The surface covered by this nanobody comprised a helix, a nearby loop and the strands flanking that loop on the target, the macro domain-containing protein in the sno 5' region of Streptomyces nogalater. All structures and effects on binding were computed rather than measured.

Target sequence: MTTITLVQGDITRQHADALVNAANSSLLGGGGVDGAIHRRGGPAILAECRALRASRYGEGLPTGRAVATTAGDLDARWVIHTVGPVWSSTEDRSDLLASCYRESLRLAGELGARTVAFPALSTGVYRWPMGDAARIAVETVRTTPTAVEEVRFVLFDTHAYDTFARELGDAGHAGHAGHPG

Starting nanobody: QWQLVESGGGLVQAGGSLRLSCTASGRTISTYNMGWYRQTAGNEREWVAYINTKGVIAYADSVKGRFTISRDNAKNTVYLQMNSLKPEDTAVYYCAARNALGSRGLRPEYFDSWGQGTPVTVSS

The predicted pose of the binder on its target:
């Protein structure tokens, strides 16, 4: 049974078996969580990302997919990179966002990770509305079979934290929002 | 039994070079991510260099351009070539290994196999 926990804080300072990076398809770094992970984790993470781009992921990591690298100097055994979809008001890309959580959990299970920390995927520059991102994240984690023991959502600010907290409480109290996992 | 044994340390003058070796016995290094670490008295082990099973390499900023890590799986050995040595490089140097399937963290607690260490002293 997977426990879902919430933390307001900096994902790069977490202790967990796997830390999930909000990557772009290039795998070569960016801003936000991605930039922070590369800065604090040091050069080994980017070295392994470049090797993936020179081989298995020559065309980049597709949206909704996940891949693992060294965690460098982060307090983790792995970094799991995943590429979230850009928000669209005219096309429902919710399954791609859910796939980020499913694929990250599948990979974490294959690696033997017991604890996994996630940021709020797609909610920064990709502009996914926080409430909907939280609903998808919580629903997907609750319904995805996994050997992972703890899923920790690490939310950078109070708005994100409060939004995820409401979704966890609403889903637990309502009993009819989605189905349990 | 799995063992890592470092050699090649010693006393050298600033600007000089040393080549450290780390030879494994009991298992092959071919499925292991390997690293070099160093430690001064009263401090934690500091990461120096990393090489994974596919030959991907990274260095700490303090040694980049001066040190070179390599592996020879046929000899079951990892090397650290240290050039342009500085007094600040004085430390005990440790070889570390972790099965690539078990962890990819570089902090010392994520490695489960360590050599005994080889002292390096760089005099000014």
């Amino acid at each position: 049974m997977t426990t879902i926990t919430l933390v307001q804080g900096d994902i790069t300072r977490q202790h967990a078996d796997a830390l999930v990076n909000a990557a772009n398809s290039s795998l070569l770094g960016g801003g936000g969580v991605d930039g922070a992970i590369h800065r604090r984790g040091g050069p080994a993470i980017l070295a392994e990302c470049r090797a993936l781009r020179a081989s298995r992921y020559g065309e980049g990591l597709p949206t909704g997919r996940a891949v693992a690298t060294t965690a460098g100097d982060l307090d983790a055994r792995w970094v799991i990179h995943t590429v979230g979809p850009v928000w669209s008001s005219t096309e429902d890309r919710s399954d791609l966002l859910a796939s980020c959580y499913r694929e990250s959990l599948r990979l974490a299970g294959e690696l033997g990770a017991r604890t996994v920390a996630f940021p709020a995927l797609s909610t920064g520059v990709y502009r996914w509305p926080m409430g909907d991102a939280a609903r998808i994240a919580v629903e997907t984690v609750r319904t995805t079979p996994t050997a992972v023991e703890e899923v920790r959502f690490v939310l950078f600010d109070t708005h994100a934290y409060d939004t995820f907290a409401r979704e966890l409480g609403d889903a637990g109290h309502a009993g009819h929002a989605g189905h349990p996992g | 039994q799995w063992q890592l044994v470092e050699s090649g340390g010693g006393l050298v003058q600033a600007g000089g070079s040393l080549r450290l070796s780390c030879t494994a016995s009991g298992r092959t290094i071919s499925t292991y991510n390997m690293g070099w670490y160093r430690q001064t008295a009263g401090n934690e082990r500091e990461w120096v260099a990393y090489i994974n099973t596919k030959g991907v390499i990274a260095y700490a900023d303090s040694v980049k351009g001066r040190f070179t890590i390599s592996r020879d799986n046929a000899k079951n050995t990892v090397y650290l070539q240290m050039n342009s040595l500085k007094p600040e490089d004085t430390a005990v140097y440790y070889c570390a290994a972790r099965n690539a399937l078990g962890s990819r963290g570089l902090r010392p607690e994520y490695f489960d196999s360590w050599g005994q260490g080889t002292p390096v002293t760089v005099s000014s």

Numbering is sequential along each chain and follows no antibody scheme. In the starting model, binder W47 and CDR2 lay against the target helix at P43, A44, A47 and E48, while CDR3 followed the target from A68 to W78. A script chose the mutations, and each trial was built on and compared with the working design, the best found so far.

Once G105V was introduced in trial 1, the predicted interaction weakened sharply. The CDR3 glycine had formed a backbone-to-backbone hydrogen bond with target R77. The mutant could not be placed reliably, so crowding or backbone strain from the branched valine was only a possible cause. Glycine stayed.

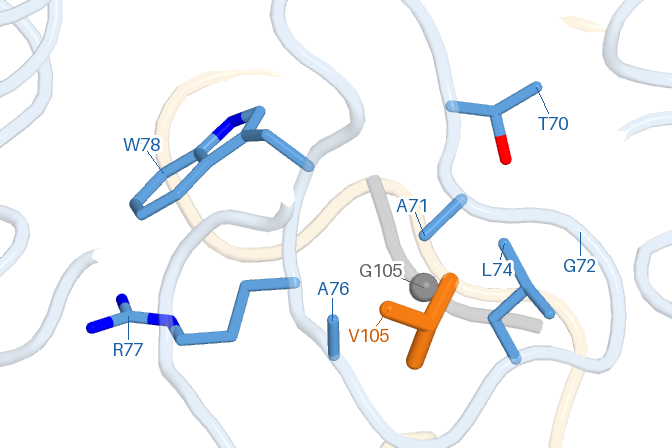
G105V, with the old residue in gray, the new in orange, and target residues including G72 and R77 in blue. In every panel, a dashed line is a polar contact in that particular model; the text counts only contacts that most of the models share.

Edited by S103Q in trial 2, the binder was predicted to bind far less strongly. The CDR3 serine had rested against target R77, and glutamine left the binding geometry uncertain, perhaps because the longer side chain did not fit. Serine was retained.

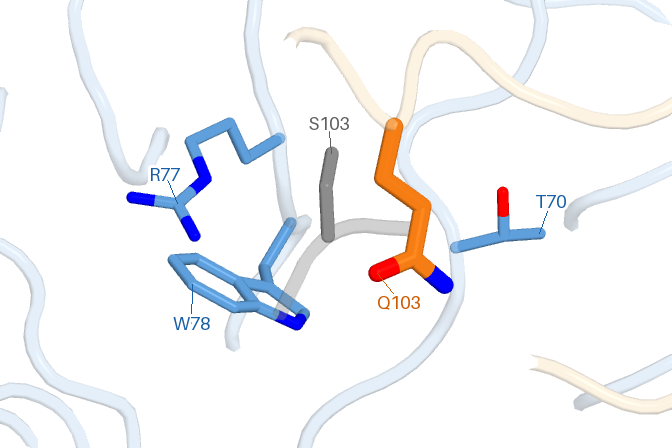
S103Q beside target T70, R77 and W78.

R104S, in trial 3, left the binder about equally potent in the predictions. Serine gave up the arginine's packing against target T69 and W78 and its hydrogen bonds to A68 and A71. It kept backbone bonds to target T70 and R77 and added side-chain bonds to the nearby target backbone, which may have compensated. Arginine stayed.

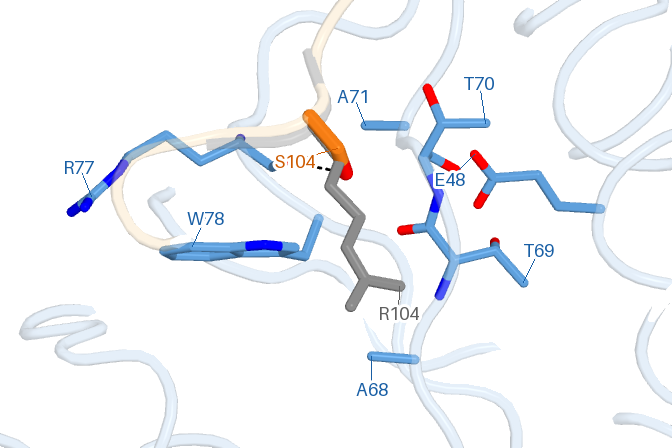
R104S among target T69, T70, R77 and W78.

Predicted binding with L101R improved in trial 4. The CDR3 leucine had only grazed target W78, and arginine grazed W78 and L111, too little to explain the gain. Elsewhere, binder R98 no longer sat near the similarly charged target R77. L101R entered the working design.

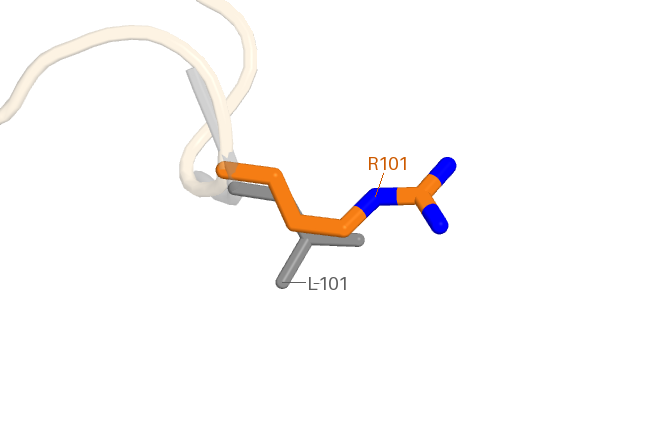
L101R, with no target residue near enough to draw.

With Y50K, G105Q and L106W in trial 5, computed binding came out far weaker. Binder Y50 had touched target A44 and hydrogen-bonded to E48, while binder G105 and L106 had paired with the backbone of target R77 and G72. Both patches were altered at once and no dependable pose emerged, so no single mutation could be blamed. All were dropped.

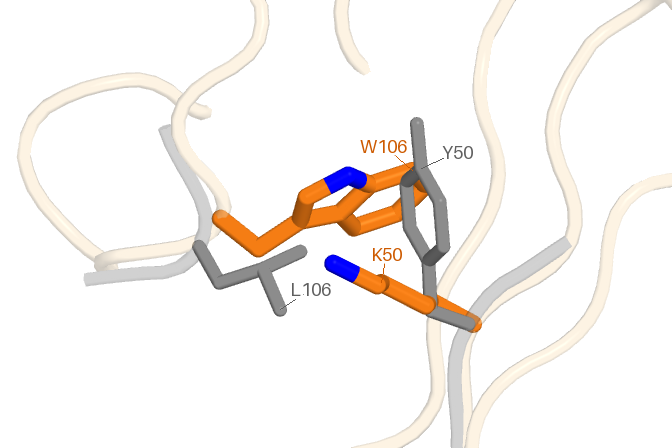
L106W and Y50K, with the old binder overlaid on the new pose.

Relative to the working design, R101Y in trial 6 was predicted to bind far worse. Tyrosine lost the arginine's glancing contacts with target W78 and L111. Binder K54 and R98 also came near target R56 and R77, respectively, which may have added repulsion, but the contacts did not explain so large a loss. Arginine remained.

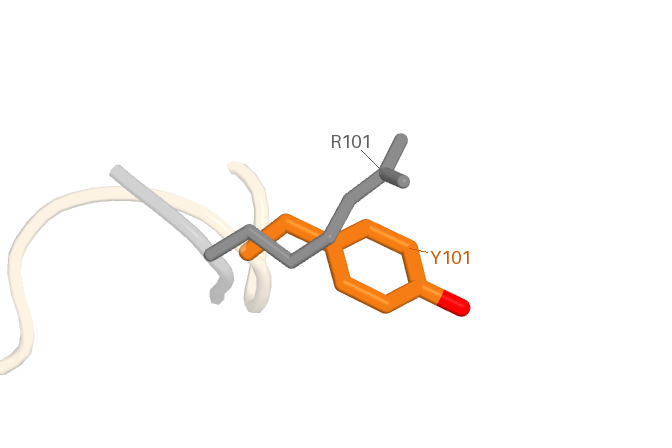
R101Y, with no target residue in drawing range.

Once R104Q, R107K and E109R were introduced in trial 7, the modelled interaction persisted about unaltered. Binder Q104 kept the backbone bonds to target T70, A71 and R77. Binder K107 still bonded to the backbone of target D73 but lost the salt bridges to D73 and D75, while binder R109 replaced a like-charge approach to D75 with a salt bridge. Gains and losses may have cancelled, and the set was not kept.

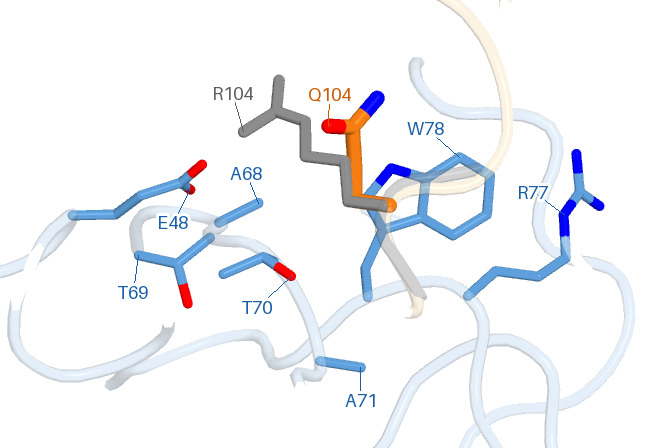
R104Q near target T70, A71, R77 and W78.

Carrying Y59M, R107H and Y110N in trial 8, the binder was expected to bind far less strongly. Binder Y59 had merely brushed target P43, but R107 had paired with both target aspartates, and Y110 had lain across target D75, A76 and R77, hydrogen-bonding to the first two. The shorter CDR3 replacements may have lacked the reach, though no trustworthy pose showed this. All three were discarded.

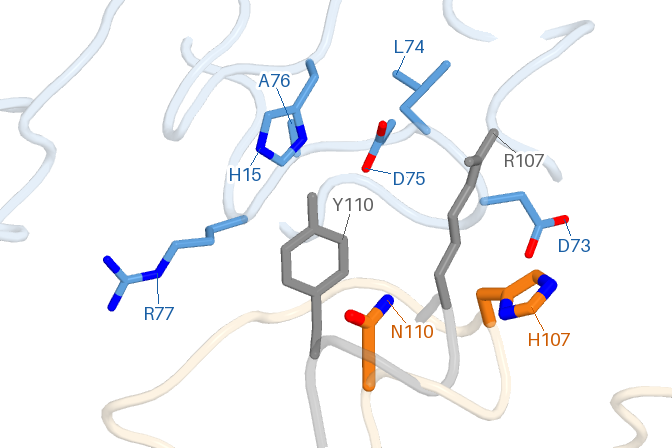
R107H and Y110N by target H15 and D73 through R77.

G102A, in trial 9, left predicted binding about as strong. Alanine lost the glycine's backbone hydrogen bond to target R77 and only skimmed R77 and W78, while binder R107 lost its salt bridge to target D75. Neither bond appeared essential, but with nothing gained, glycine stayed.

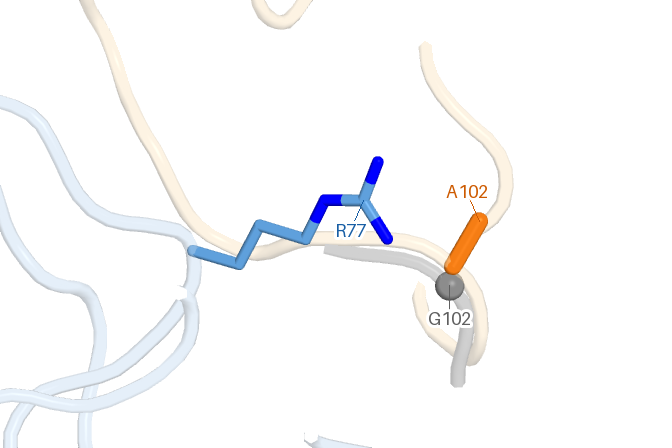
G102A next to target R77.

Computed binding with K54L, I57T and E109R improved in trial 10. In CDR2, position 54 still made no lasting contact and position 57 still only brushed target A47. In CDR3, arginine again turned a like-charge pairing with target D75 into a salt bridge. That was a plausible contributor, but E109R was never tried alone. All three joined the working design.

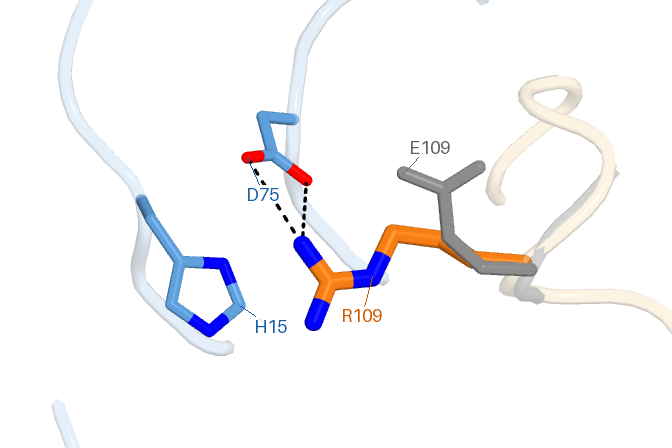
E109R with target H15 and D75.

With R98G, R104Q and R107K in trial 11, predicted binding came out about equal to the working design's. Glycine removed a positive charge that had returned to the vicinity of target R77. Glutamine kept the backbone bonds but lost a salt bridge that binder R104 made to target E48 in this model, and lysine preserved the arginine's contacts with target D73, L74 and D75. None was carried forward.

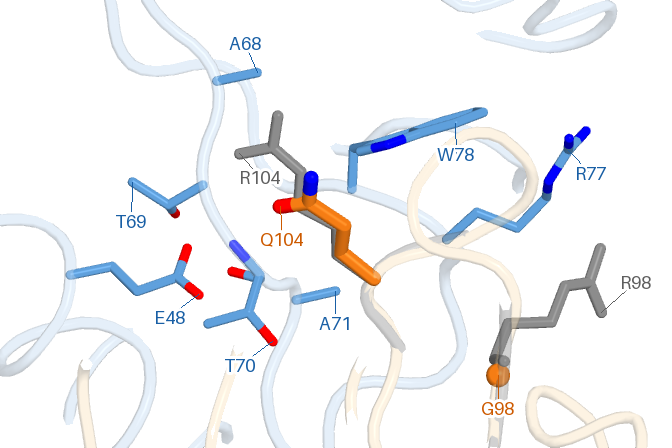
R104Q and R98G, with target E48, T70, R77 and W78.

Relative to the working design, R101L in trial 12 was predicted to bind about the same. Both side chains only grazed target W78 and L111. The earlier advantage of arginine thus seemed to depend on the rest of the sequence, for reasons the contacts did not reveal. Arginine was kept.

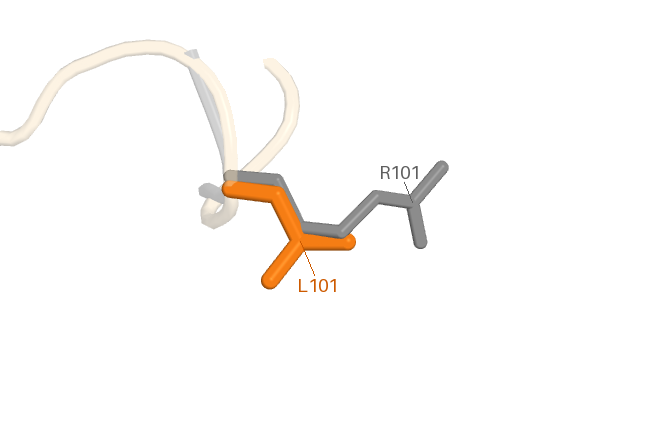
R101L, with no target residue close enough to show.

Once R107M was introduced in trial 13, the predicted interaction weakened. Methionine still lay against target D73, L74 and D75 but made neither the salt bridge to D73 nor the hydrogen bond to its backbone. Binder R104 also lost its bridge to target E48. Since lysine had kept that hydrogen bond in trials 7 and 11, the site seemed to favor a positively charged donor over packing alone. Arginine stayed.

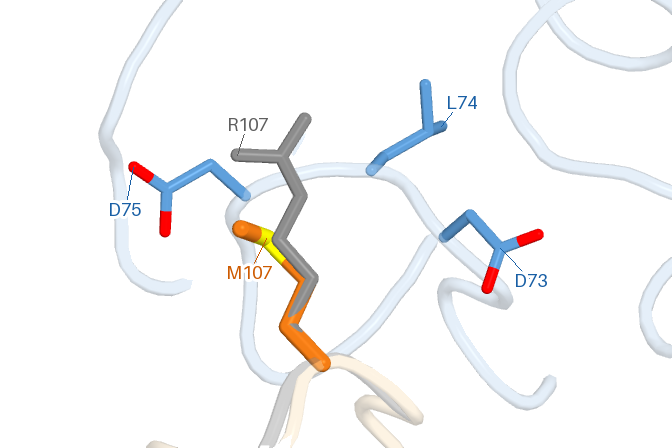
R107M against target D73, L74 and D75.

Edited by S103E, G105Q and R109Q in trial 14, the binder was predicted to bind far less strongly. Binder S103 and G105 had contacted target R77, and R109 had bridged to target D75. No reliable complex was obtained. Enlarging the two small residues echoed trials 1 and 2, although the three effects could not be separated. The set was rejected.

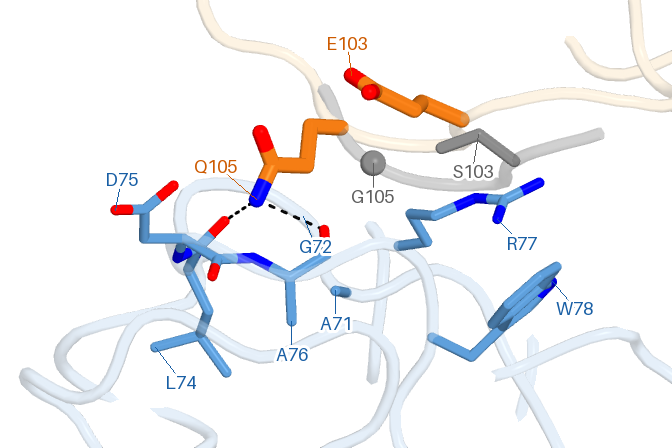
G105Q and S103E near target G72, D75, R77 and W78.

R98Q, in trial 15, rendered the binder more potent in the predictions. The arginine, at the base of CDR3, had sat close to target R77, whereas neutral glutamine made no persistent contact. Relief of charge repulsion was the likely reason. Glycine had removed the same charge in trial 11 without a gain, but its flexibility or the accompanying mutations may have offset the benefit. R98Q was adopted.

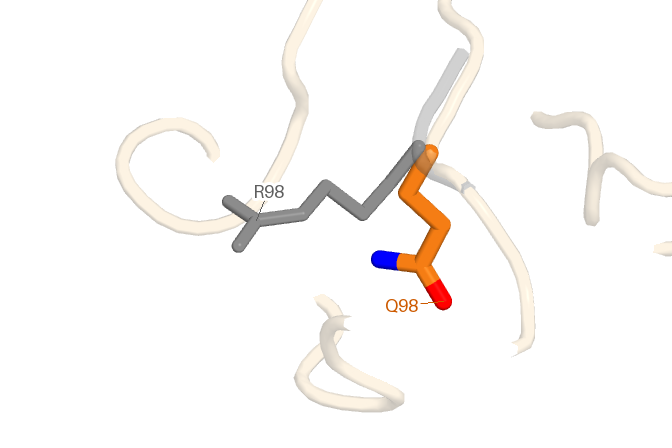
R98Q, with no target residue near enough to appear.

Modelled binding with T57V, A58I and R104V worsened greatly in trial 16. Binder T57 had brushed target A47, A58 had nestled against target A44, and R104 had lain along target T69, T70 and W78. Branched side chains may have crowded the helix or distorted CDR3, but the pose was too uncertain to tell. None was kept.

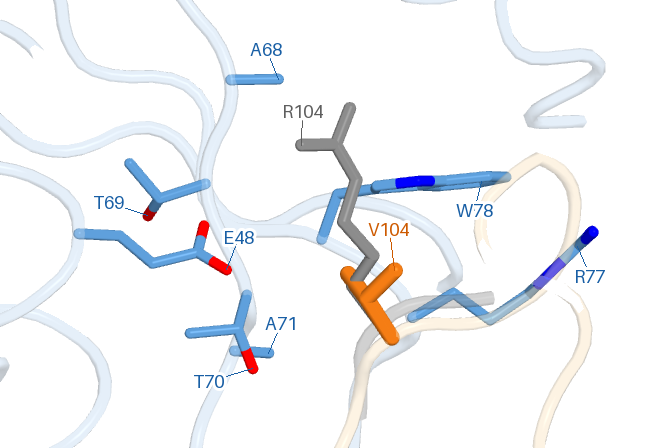
R104V among target T69, T70, R77 and W78.

With Y50S, G102Y and R107K in trial 17, predicted binding came out far weaker, and the binder had no well-defined placement. Lysine had been tolerated before, so suspicion fell on losing the tyrosine that reached target E48, or on adding a bulky ring beside target R77. Neither was isolated, and the working design stood.

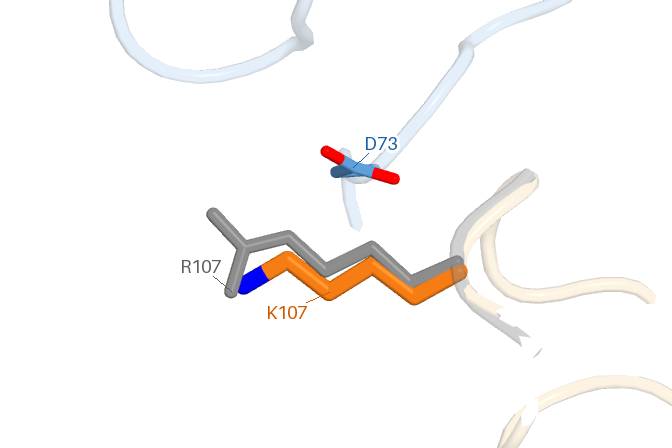
R107K near target D73, with the old binder overlaid on the new pose.

Relative to the working design, A58L in trial 18 was predicted to bind far worse. Leucine touched target A44, A47 and E48, where alanine had touched only A44. However, binder W47 shifted from target P43 to A44, and binder Y50 and N52 both lost their hydrogen bonds to target E48. The added bulk apparently displaced CDR2 on the helix, so alanine was retained.

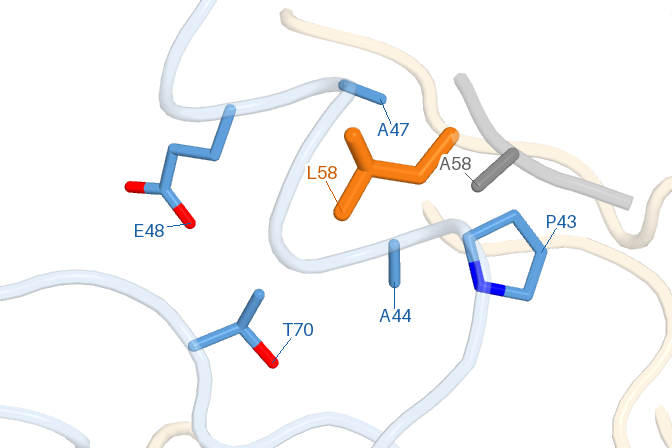
A58L facing target P43, A44, A47 and E48.

The best design overall came from trial 15 and carried K54L, I57T, R98Q, L101R and E109R. It was predicted to bind far better than the starting nanobody, with a confidently modelled interface.

Final nanobody: QWQLVESGGGLVQAGGSLRLSCTASGRTISTYNMGWYRQTAGNEREWVAYINTLGVTAYADSVKGRFTISRDNAKNTVYLQMNSLKPEDTAVYYCAAQNARGSRGLRPRYFDSWGQGTPVTVSS

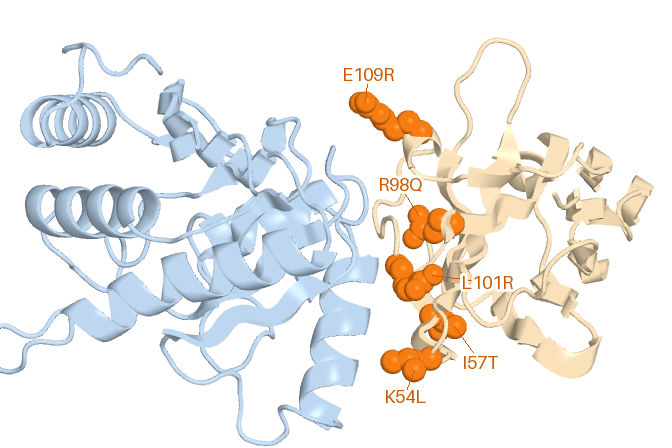
The final complex, with the target in pale blue, the binder in pale orange and the side chains changed from the start as orange spheres.

Against this target, the predictions favored a CDR3 whose residues 104 to 106 paired through their backbone with target T70, A71, G72 and R77, with serine at binder 103 and glycine at 105. Binder position 104 accepted arginine, serine or glutamine, and 102 glycine or alanine. Around the acidic target D73 and D75, the preferred design offered positive side chains at 107 and 109 and a tyrosine at 110, while neutral glutamine at binder 98 avoided repelling target R77. On the helix, it set W47 against target P43, a small A58 against target A44, and the hydrogen-bond donors Y50 and N52 at target E48. The predictions argued against larger residues at binder 58, 103 and 105, tyrosine at 101, and a nonpolar side chain at 107.